Interviewer: The target is peptidyl-tRNA hydrolase from an unclassified Candidatus Bathyarchaeota: MCIVLRMDLGMSTGKLIAQAAHAAVGASDLGKKENHKAWRNWRDKGAKKVSLEAESLKELKELQSKAVDLDIVNIIIQDAGHTEVPTGTITALGLGPDKSDLLDKVTGSLPLI

The starting design is a 64-residue minibinder: SKVKELYEQLVELIEEMRNQEGLTRDDLEAVFEILDGMMDHAESEEDEELLNKAMRALDKYFGS

The two are predicted to dock like this:
């Protein structure tokens, strides 16, 4: 599982953690339904999560498009309100869970957190 | 219940993190491990509601 956070929004540490948490739970739930075999294998191997940085909405949407092309389960996280950014702002992208080699084709050039 | 214990651990972790500066990988991993435990052990509607409350508590972390 890869979690991509938008670093261009000026989000505080706590906000980044909350968006990452929503991406992790959302991607796990969606993967359980839509790619159950990969999800179960990922769970059995320790449910590893990799957090990565994106510089813009455009970059995040390009990553999502690559995930769609590779049939990788993906989820967009939007801010729920109460925060430093407008309600509905796209803040994060959850990718997978899936094989690390496949996810690397989407995210292999991104900075790690 | 196990889910309730994990929920309480997450609330305590959130309160500690409110007063800290800087995002670390260890902070993310600590939160992820608790949430994974809650998802793994959730069996009842009460357990699922506790997970929903946990997600709302994380969102509230920014509202103070």
């Amino acid at each position: 599982m890869c979690i991509v956070l938008r670093m261009d929004l000026g989000m505080s540490t706590g906000k980044l953690i909350a968006q990452a948490a929503h991406a992790a739970v959302g991607a796990s739930d969606l993967g359980k339904k839509e790619n159950h075999k990969a999800w179960r294998n990922w769970r059995d191997k320790g449910a590893k999560k990799v957090s990565l940085e994106a510089e813009s909405l455009k970059e995040l949407k390009e990553l999502q498009s690559k995930a769609v092309d590779l049939d990788i389960v993906n989820i967009i996280i939007q801010d729920a309100g109460h925060t430093e950014v407008p309600t509905g702002t796209i803040t994060a992208l959850g990718l997978g869970p899936d094989k690390s080699d496949l996810l690397d084709k989407v995210t292999g050039s991104l900075p790690l957190i | 219940s196990k889910v309730k214990e994990l929920y309480e651990q997450l609330v305590e972790l959130i309160e500690e993190m409110r007063n800290q500066e800087g995002l670390t990988r260890d902070d993310l991993e600590a939160v992820f491990e608790i949430l994974d435990g809650m998802m793994d052990h959730a069996e009842s509607e009460e357990d699922e509601e506790l997970l929903n409350k946990a997600m709302r508590a994380l969102d509230k972390y920014f509202g103070s």

How does it sit?

Designer: Every structure and outcome here is predicted, with no binding measurements involved. The binder lays its second and third helices against the target helix containing Ile17, Ala21 and Val25. Binder Phe32 nestles among target Ile3, Ala20, Ala24 and Lys49, while binder Asp36 and Asp40 form salt bridges with target Lys49 and Arg43. This is our working design until a candidate improves on it.

Interviewer: Is binding lower or higher after swapping binder Met17 to Glu, Asp27 to Asn, Phe32 to Leu and Asp36 to Tyr?

Designer: Far lower, by prediction, with no reliable placement on the target. In the working design, Met17 rests against target Ile17, which Asp27 only grazes. Putting a charge there, shrinking Phe32 and removing Asp36's salt bridge could each hurt, but their effects cannot be separated.

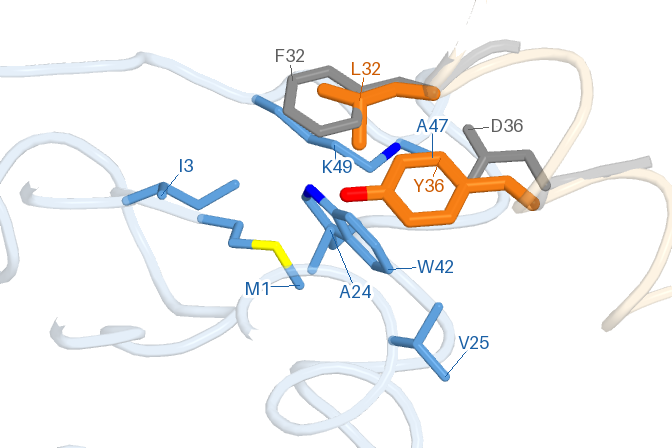
Phe32 to Leu and Asp36 to Tyr, overlaid on the earlier pose near target Ile3, Ala24 and Lys49, with old side chains gray, new ones orange and target residues blue. Dashes in these pictures mark polar contacts in a single prediction; the text goes by what most predictions agree on, which may be fewer bonds.

Interviewer: Is the Asp59 to Asn version, altered in helix 3, a better binder?

Designer: No, the two are predicted to be on par, so Asp59 stays. Both side chains lie against target His22 and hydrogen-bond to it, suggesting that this contact does not need a negative charge.

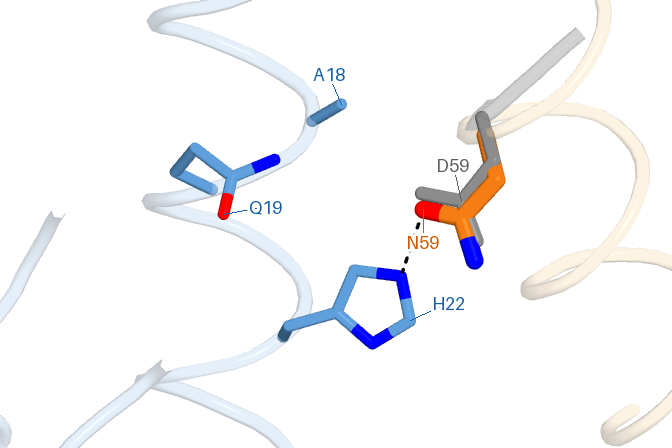
Asp59 to Asn beside target Ala18, Gln19 and His22.

Interviewer: Would Leu23 to Tyr, Phe32 to Tyr, Asp59 to Asn and Phe62 to Ile strengthen the grip?

Designer: No, the predicted grip weakens greatly, and the pose becomes uncertain. Loop residue Leu23 ordinarily touches target Thr13, Leu16, Ile17 and Ile113, and Phe62 covers target Gly14. Since Asn59 is tolerated alone, suspicion falls on reshaping those contacts or adding a hydroxyl in Phe32's largely nonpolar site.

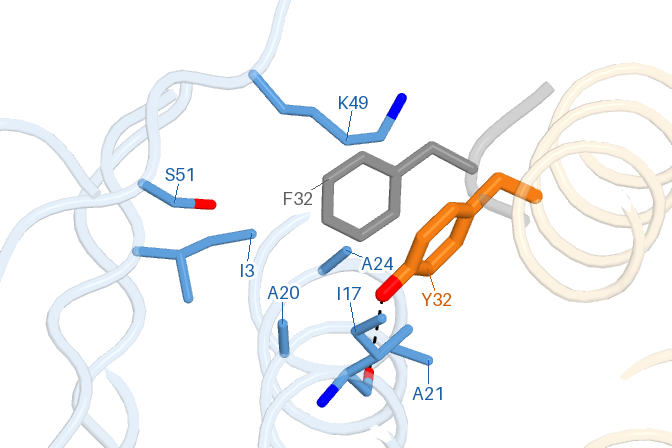
Phe32 to Tyr among target Ile3, Ala20, Ala24 and Lys49.

Interviewer: Is Leu10 to Phe, in helix 1, an improvement?

Designer: Yes, a predicted improvement, and it joins the working design. Neither side chain keeps in contact with the target. Elsewhere, binder Leu35 gains contact with target Val25, while Gly22 loses its backbone hydrogen bond to target Thr13, and Leu23 and Val31 part from target Leu16 and Ile17, respectively. The ring may adjust the binder's internal packing, but the contacts do not explain the gain.

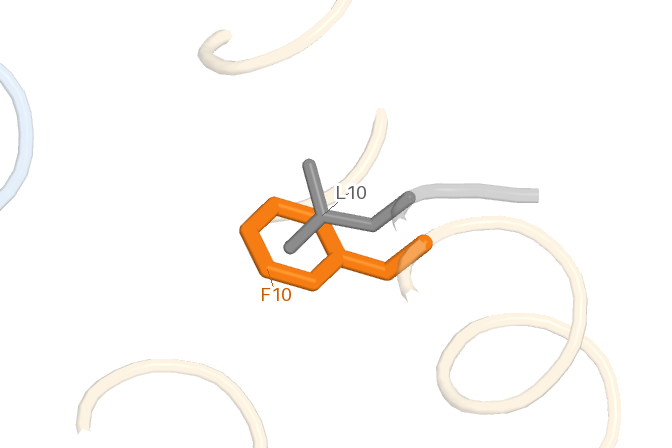
Leu10 to Phe, with no target residue close enough to draw.

Interviewer: Does binding rise or fall with Leu23 to Met, Arg25 to Trp, Phe32 to Tyr and Ser64 to Leu?

Designer: It is predicted to fall sharply, leaving no trustworthy pose. Beforehand, Leu23 touches target Thr13 and Ile17, Arg25 hydrogen-bonds to the backbone of target Ile113, and Ser64 brushes target His82 and Thr83. Tyrosine may again fit poorly at position 32, though the other swaps could also be responsible.

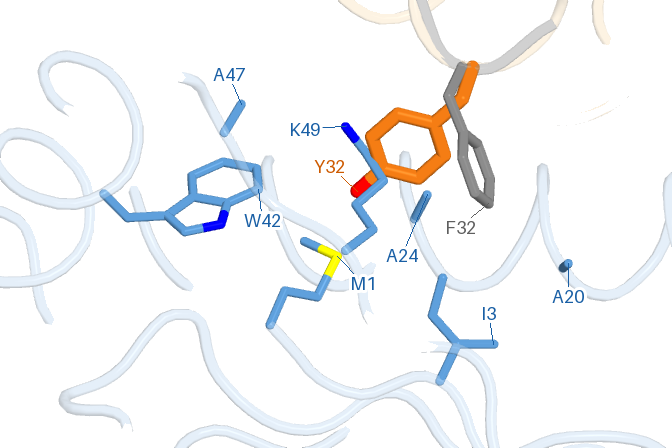
Phe32 to Tyr, overlaid on the earlier pose near target Ile3, Ala20, Ala24 and Lys49.

Interviewer: Does Ser64 to Gln make a better binder?

Designer: No, predicted binding is about equal, and the working design stands. At the binder's tail, either residue only skims target His82 and Thr83, so the longer polar side chain seems to add little.

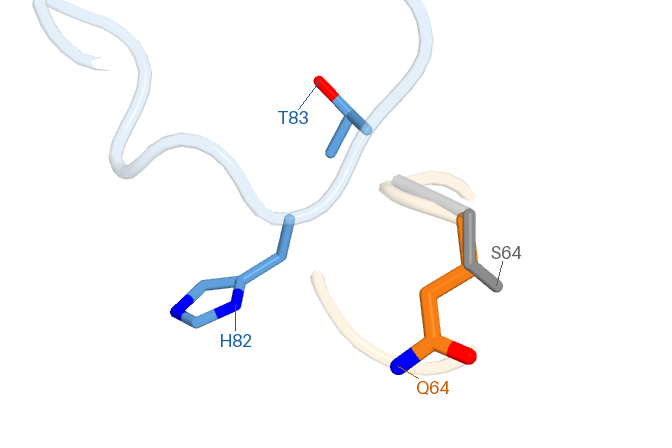
Ser64 to Gln near target His82 and Thr83.

Interviewer: Would Tyr7 to Phe, Gly22 to Glu, Met55 to Leu and Ser64 to Gln tighten the hold?

Designer: Yes, modelled binding strengthens, and all four carry forward. Leu55, in helix 3, keeps methionine's contacts with target Ala21, His22 and Val25. Positions 7 and 22 have no lasting target contact before or after, and Gln64 grazes target His82 and Glu84. Binder Val31 regains target Ile17, and binder Leu51 reaches target Val25. The less flexible leucine may seat the helix better, but no single swap can take the credit.

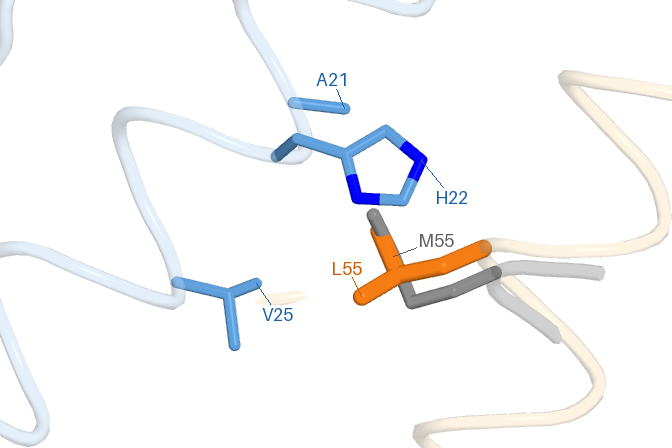
Met55 to Leu against target Ala21, His22 and Val25.

Interviewer: Is the candidate with Phe32 to Trp, Leu55 to Met, Asp59 to Gly and Phe62 to Tyr an improvement?

Designer: No, it is a large predicted step backward, with no dependable binding arrangement. Tryptophan may overfill Phe32's site, while glycine removes the side chain that bonds to target His22 and may loosen helix 3. Restoring Met55 and adding a hydroxyl near target Gly14 have unknown shares in the loss.

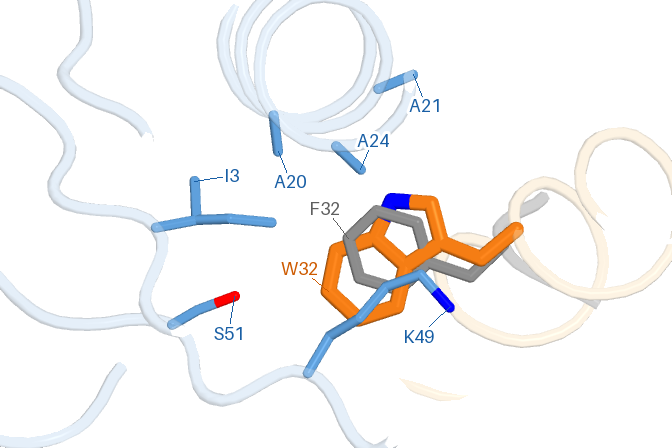
Phe32 to Trp among target Ile3, Ala20, Ala24 and Lys49.

Interviewer: Is binding lower or higher after Arg25 to Leu, Asp40 to Glu, Glu45 to Asp and Lys53 to Arg?

Designer: Higher, in the prediction, so this becomes the working design. In helix 2, Leu25 trades arginine's hydrogen bond to the backbone of target Ile113 for packing against that residue. Glu40 lies against target Arg43 without the former salt bridge. Positions 45 and 53 remain without steady target contacts. Pairing leucine with nonpolar isoleucine plausibly helps, though that swap is not isolated.

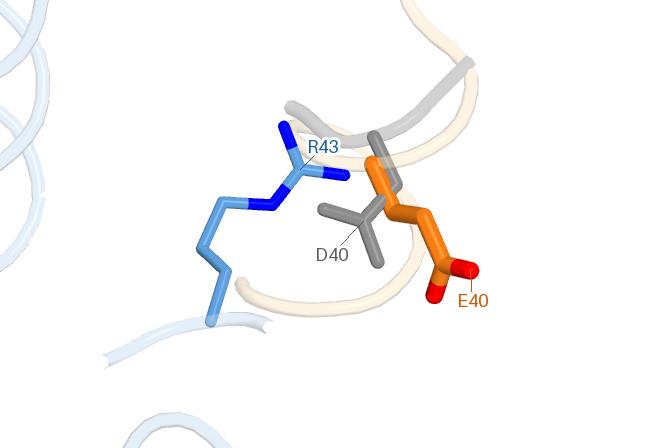
Asp40 to Glu beside target Arg43.

Interviewer: Do Met39 to Ile, Glu40 to Gly, Leu58 to Tyr and Gly63 to Phe give a better binder?

Designer: No, a much poorer one is predicted, and its position is unresolved. In the working design, Met39 meets target Val25 and Ser28, Leu58 covers target Ala18, and Gly63 skims target Lys15, His82 and Thr83. The new rings may crowd that close approach, while Gly40 gives up side-chain packing with target Arg43 and may destabilize helix 2.

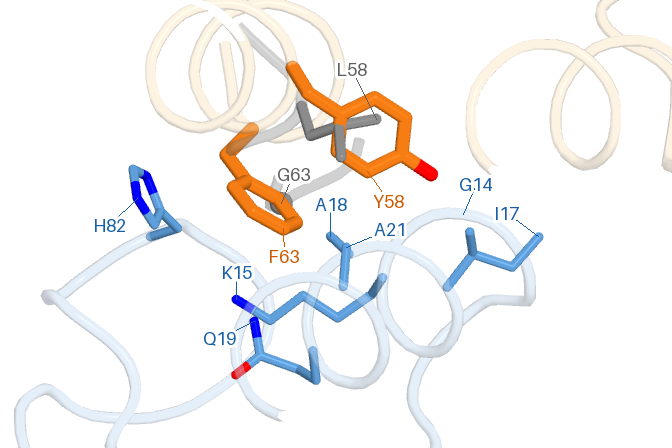
Gly63 to Phe and Leu58 to Tyr near target Gly14, Lys15, Ala18 and His82.

Interviewer: Would Met17 to Arg, Val31 to Met, Leu55 to Val and Asp59 to Glu strengthen the grip?

Designer: No, the computed grip is far weaker, and no convincing pose emerges. Binder Met17 and Val31 both lean on target Ile17, where charge or extra length may be unwelcome. The other swaps shorten one partner of target His22 and lengthen another, so there are several possible causes.

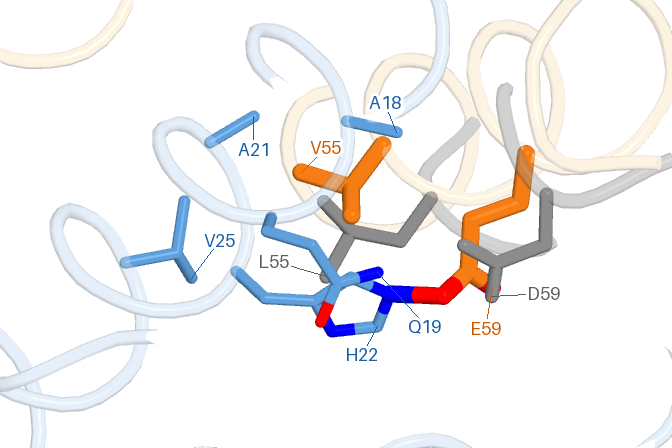
Leu55 to Val and Asp59 to Glu near target Ala21, His22 and Val25.

Interviewer: Is it an improvement to swap Leu25 to Asn, Leu35 to Pro, Leu51 to Ile and Asp59 to Leu?

Designer: No, the prediction is a major setback, without a settled pose. The three original leucines contact target Ile113, Ala21 and Val25, respectively. Proline in the middle of helix 2 probably disrupts its backbone, and Leu59's side chain cannot hydrogen-bond to target His22, but the blame cannot be apportioned.

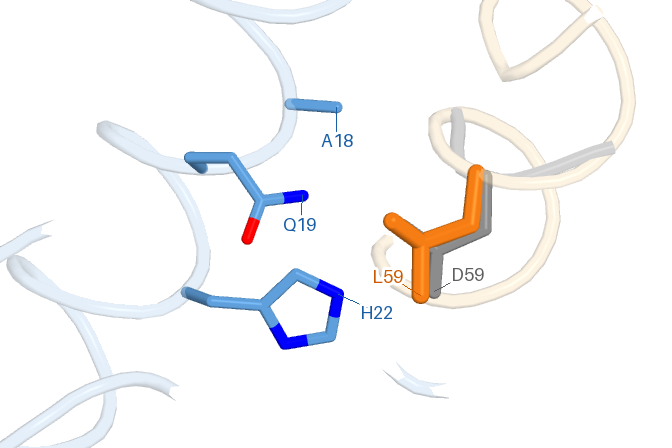
Asp59 to Leu, overlaid on the earlier pose beside target Ala18, Gln19 and His22.

Interviewer: Does binding go up or down with Leu25 to Ile, Phe32 to Ile, Leu51 to Tyr and Leu58 to Phe?

Designer: Far down, as modelled, and the new contacts cannot be read reliably. The candidate changes the branching beside target Ile113, removes Phe32's ring, and adds rings where leucines meet target Val25 and Ala18. These side chains remain largely hydrophobic, which suggests that shape matters too.

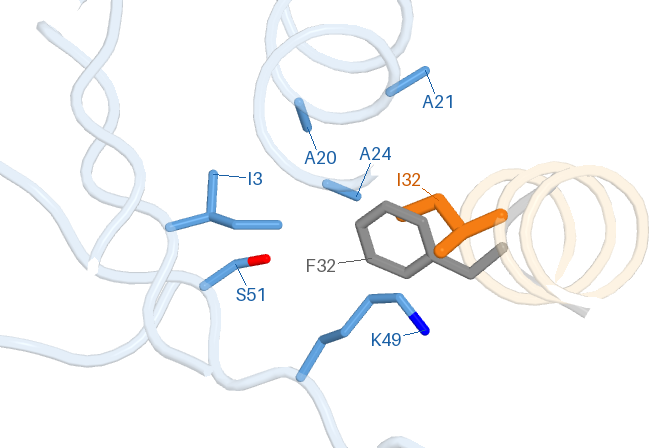
Phe32 to Ile, overlaid on the earlier pose among target Ile3, Ala20, Ala24 and Lys49.

Interviewer: Is the version with only Leu55 to Val a better binder?

Designer: No, it is predicted to be poorer, so Leu55 stays. Valine still touches target His22 and Val25 but loses target Ala21. Both leucine and methionine reach that alanine, so valine is probably too short.

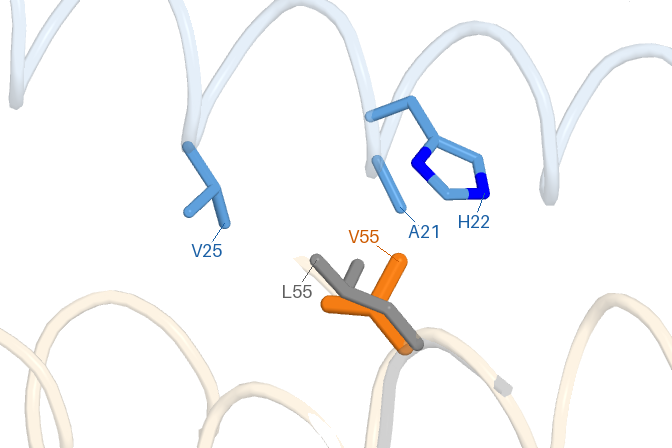
Leu55 to Val near target Ala21, His22 and Val25.

Interviewer: Would Met39 to Gln, in helix 2, firm up the hold?

Designer: No, expected binding stays roughly where it is, and Met39 remains. Glutamine keeps the packing against target Val25, loses target Ser28, and hydrogen-bonds to target Asp29 and the backbone of target Val25. Binder Leu23 and Leu35 gain contacts with target Ile17 and Val25, and Asp36 gains a salt bridge to target Arg43. The cost of taking an amide out of water may offset these additions.

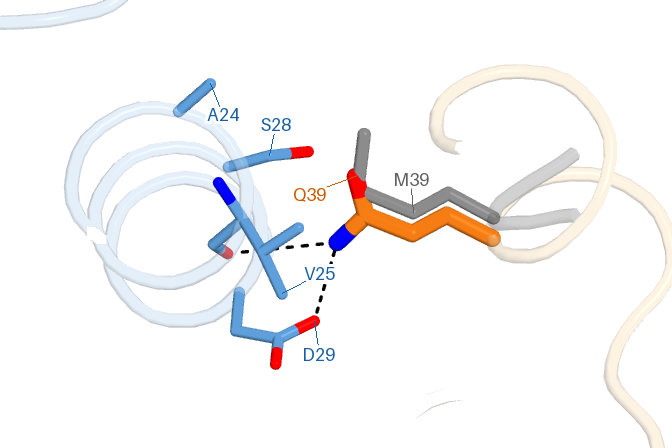
Met39 to Gln beside target Val25, Ser28 and Asp29.

Interviewer: Is Leu28 to Ile, in the same helix, an improvement?

Designer: No, it is a predicted step backward. Both residues rest on target Ile17, so the contacts offer no explanation. Branching nearer the backbone may suit this helical position less well.

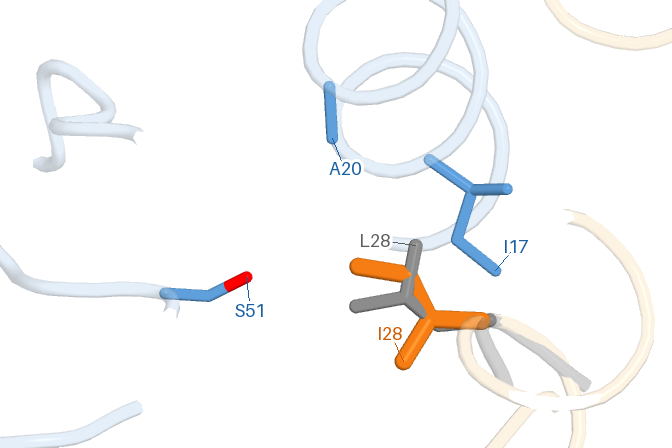
Leu28 to Ile near target Ile17, Ala20 and Ser51.

Interviewer: Which design comes out best overall?

Designer: The one carrying Tyr7 to Phe, Leu10 to Phe, Gly22 to Glu, Arg25 to Leu, Asp40 to Glu, Glu45 to Asp, Lys53 to Arg, Met55 to Leu and Ser64 to Gln. It is predicted to bind far better than the start, with a confidently modelled interface. Its sequence is: SKVKELFEQFVELIEEMRNQEELTLDDLEAVFEILDGMMEHAESDEDEELLNRALRALDKYFGQ

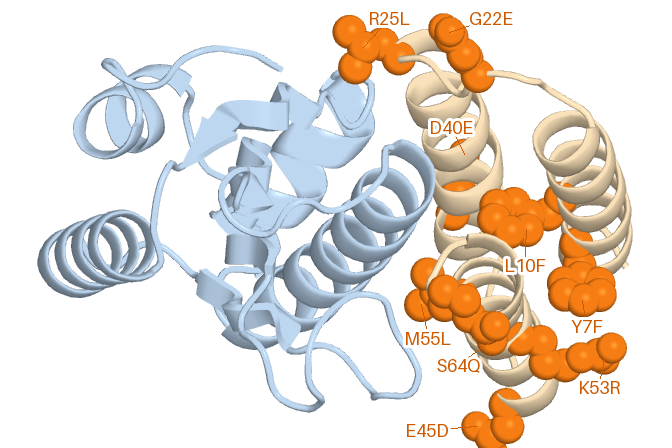
The whole final complex, target pale blue and binder pale orange, with side chains that differ from the start as orange spheres.

Interviewer: What does this target want from a binder?

Designer: The predictions favor a closely fitted nonpolar face. Binder Met17, Leu28 and Val31 surround target Ile17, while binder Leu35, Leu58 and Phe62 cover the small target residues Ala21, Ala18 and Gly14. Binder Leu25 meets target Ile113, and binder Leu51 meets target Val25. Single swaps favor leucine over isoleucine at 28, leucine over valine at 55, and phenylalanine at 10, away from the interface. Phe32 looks worth keeping, although its replacements always come with other swaps.

Among polar contacts, the favored design pairs Asp36 with target Lys49 and offers target His22 a hydrogen bond from position 59, where Asp or Asn serves. Position 39 accepts Met or Gln. More tentatively, because the evidence comes from combined swaps, the predictions argue against charge at binder position 17, rings at 58, and proline or glycine within the contacting helices.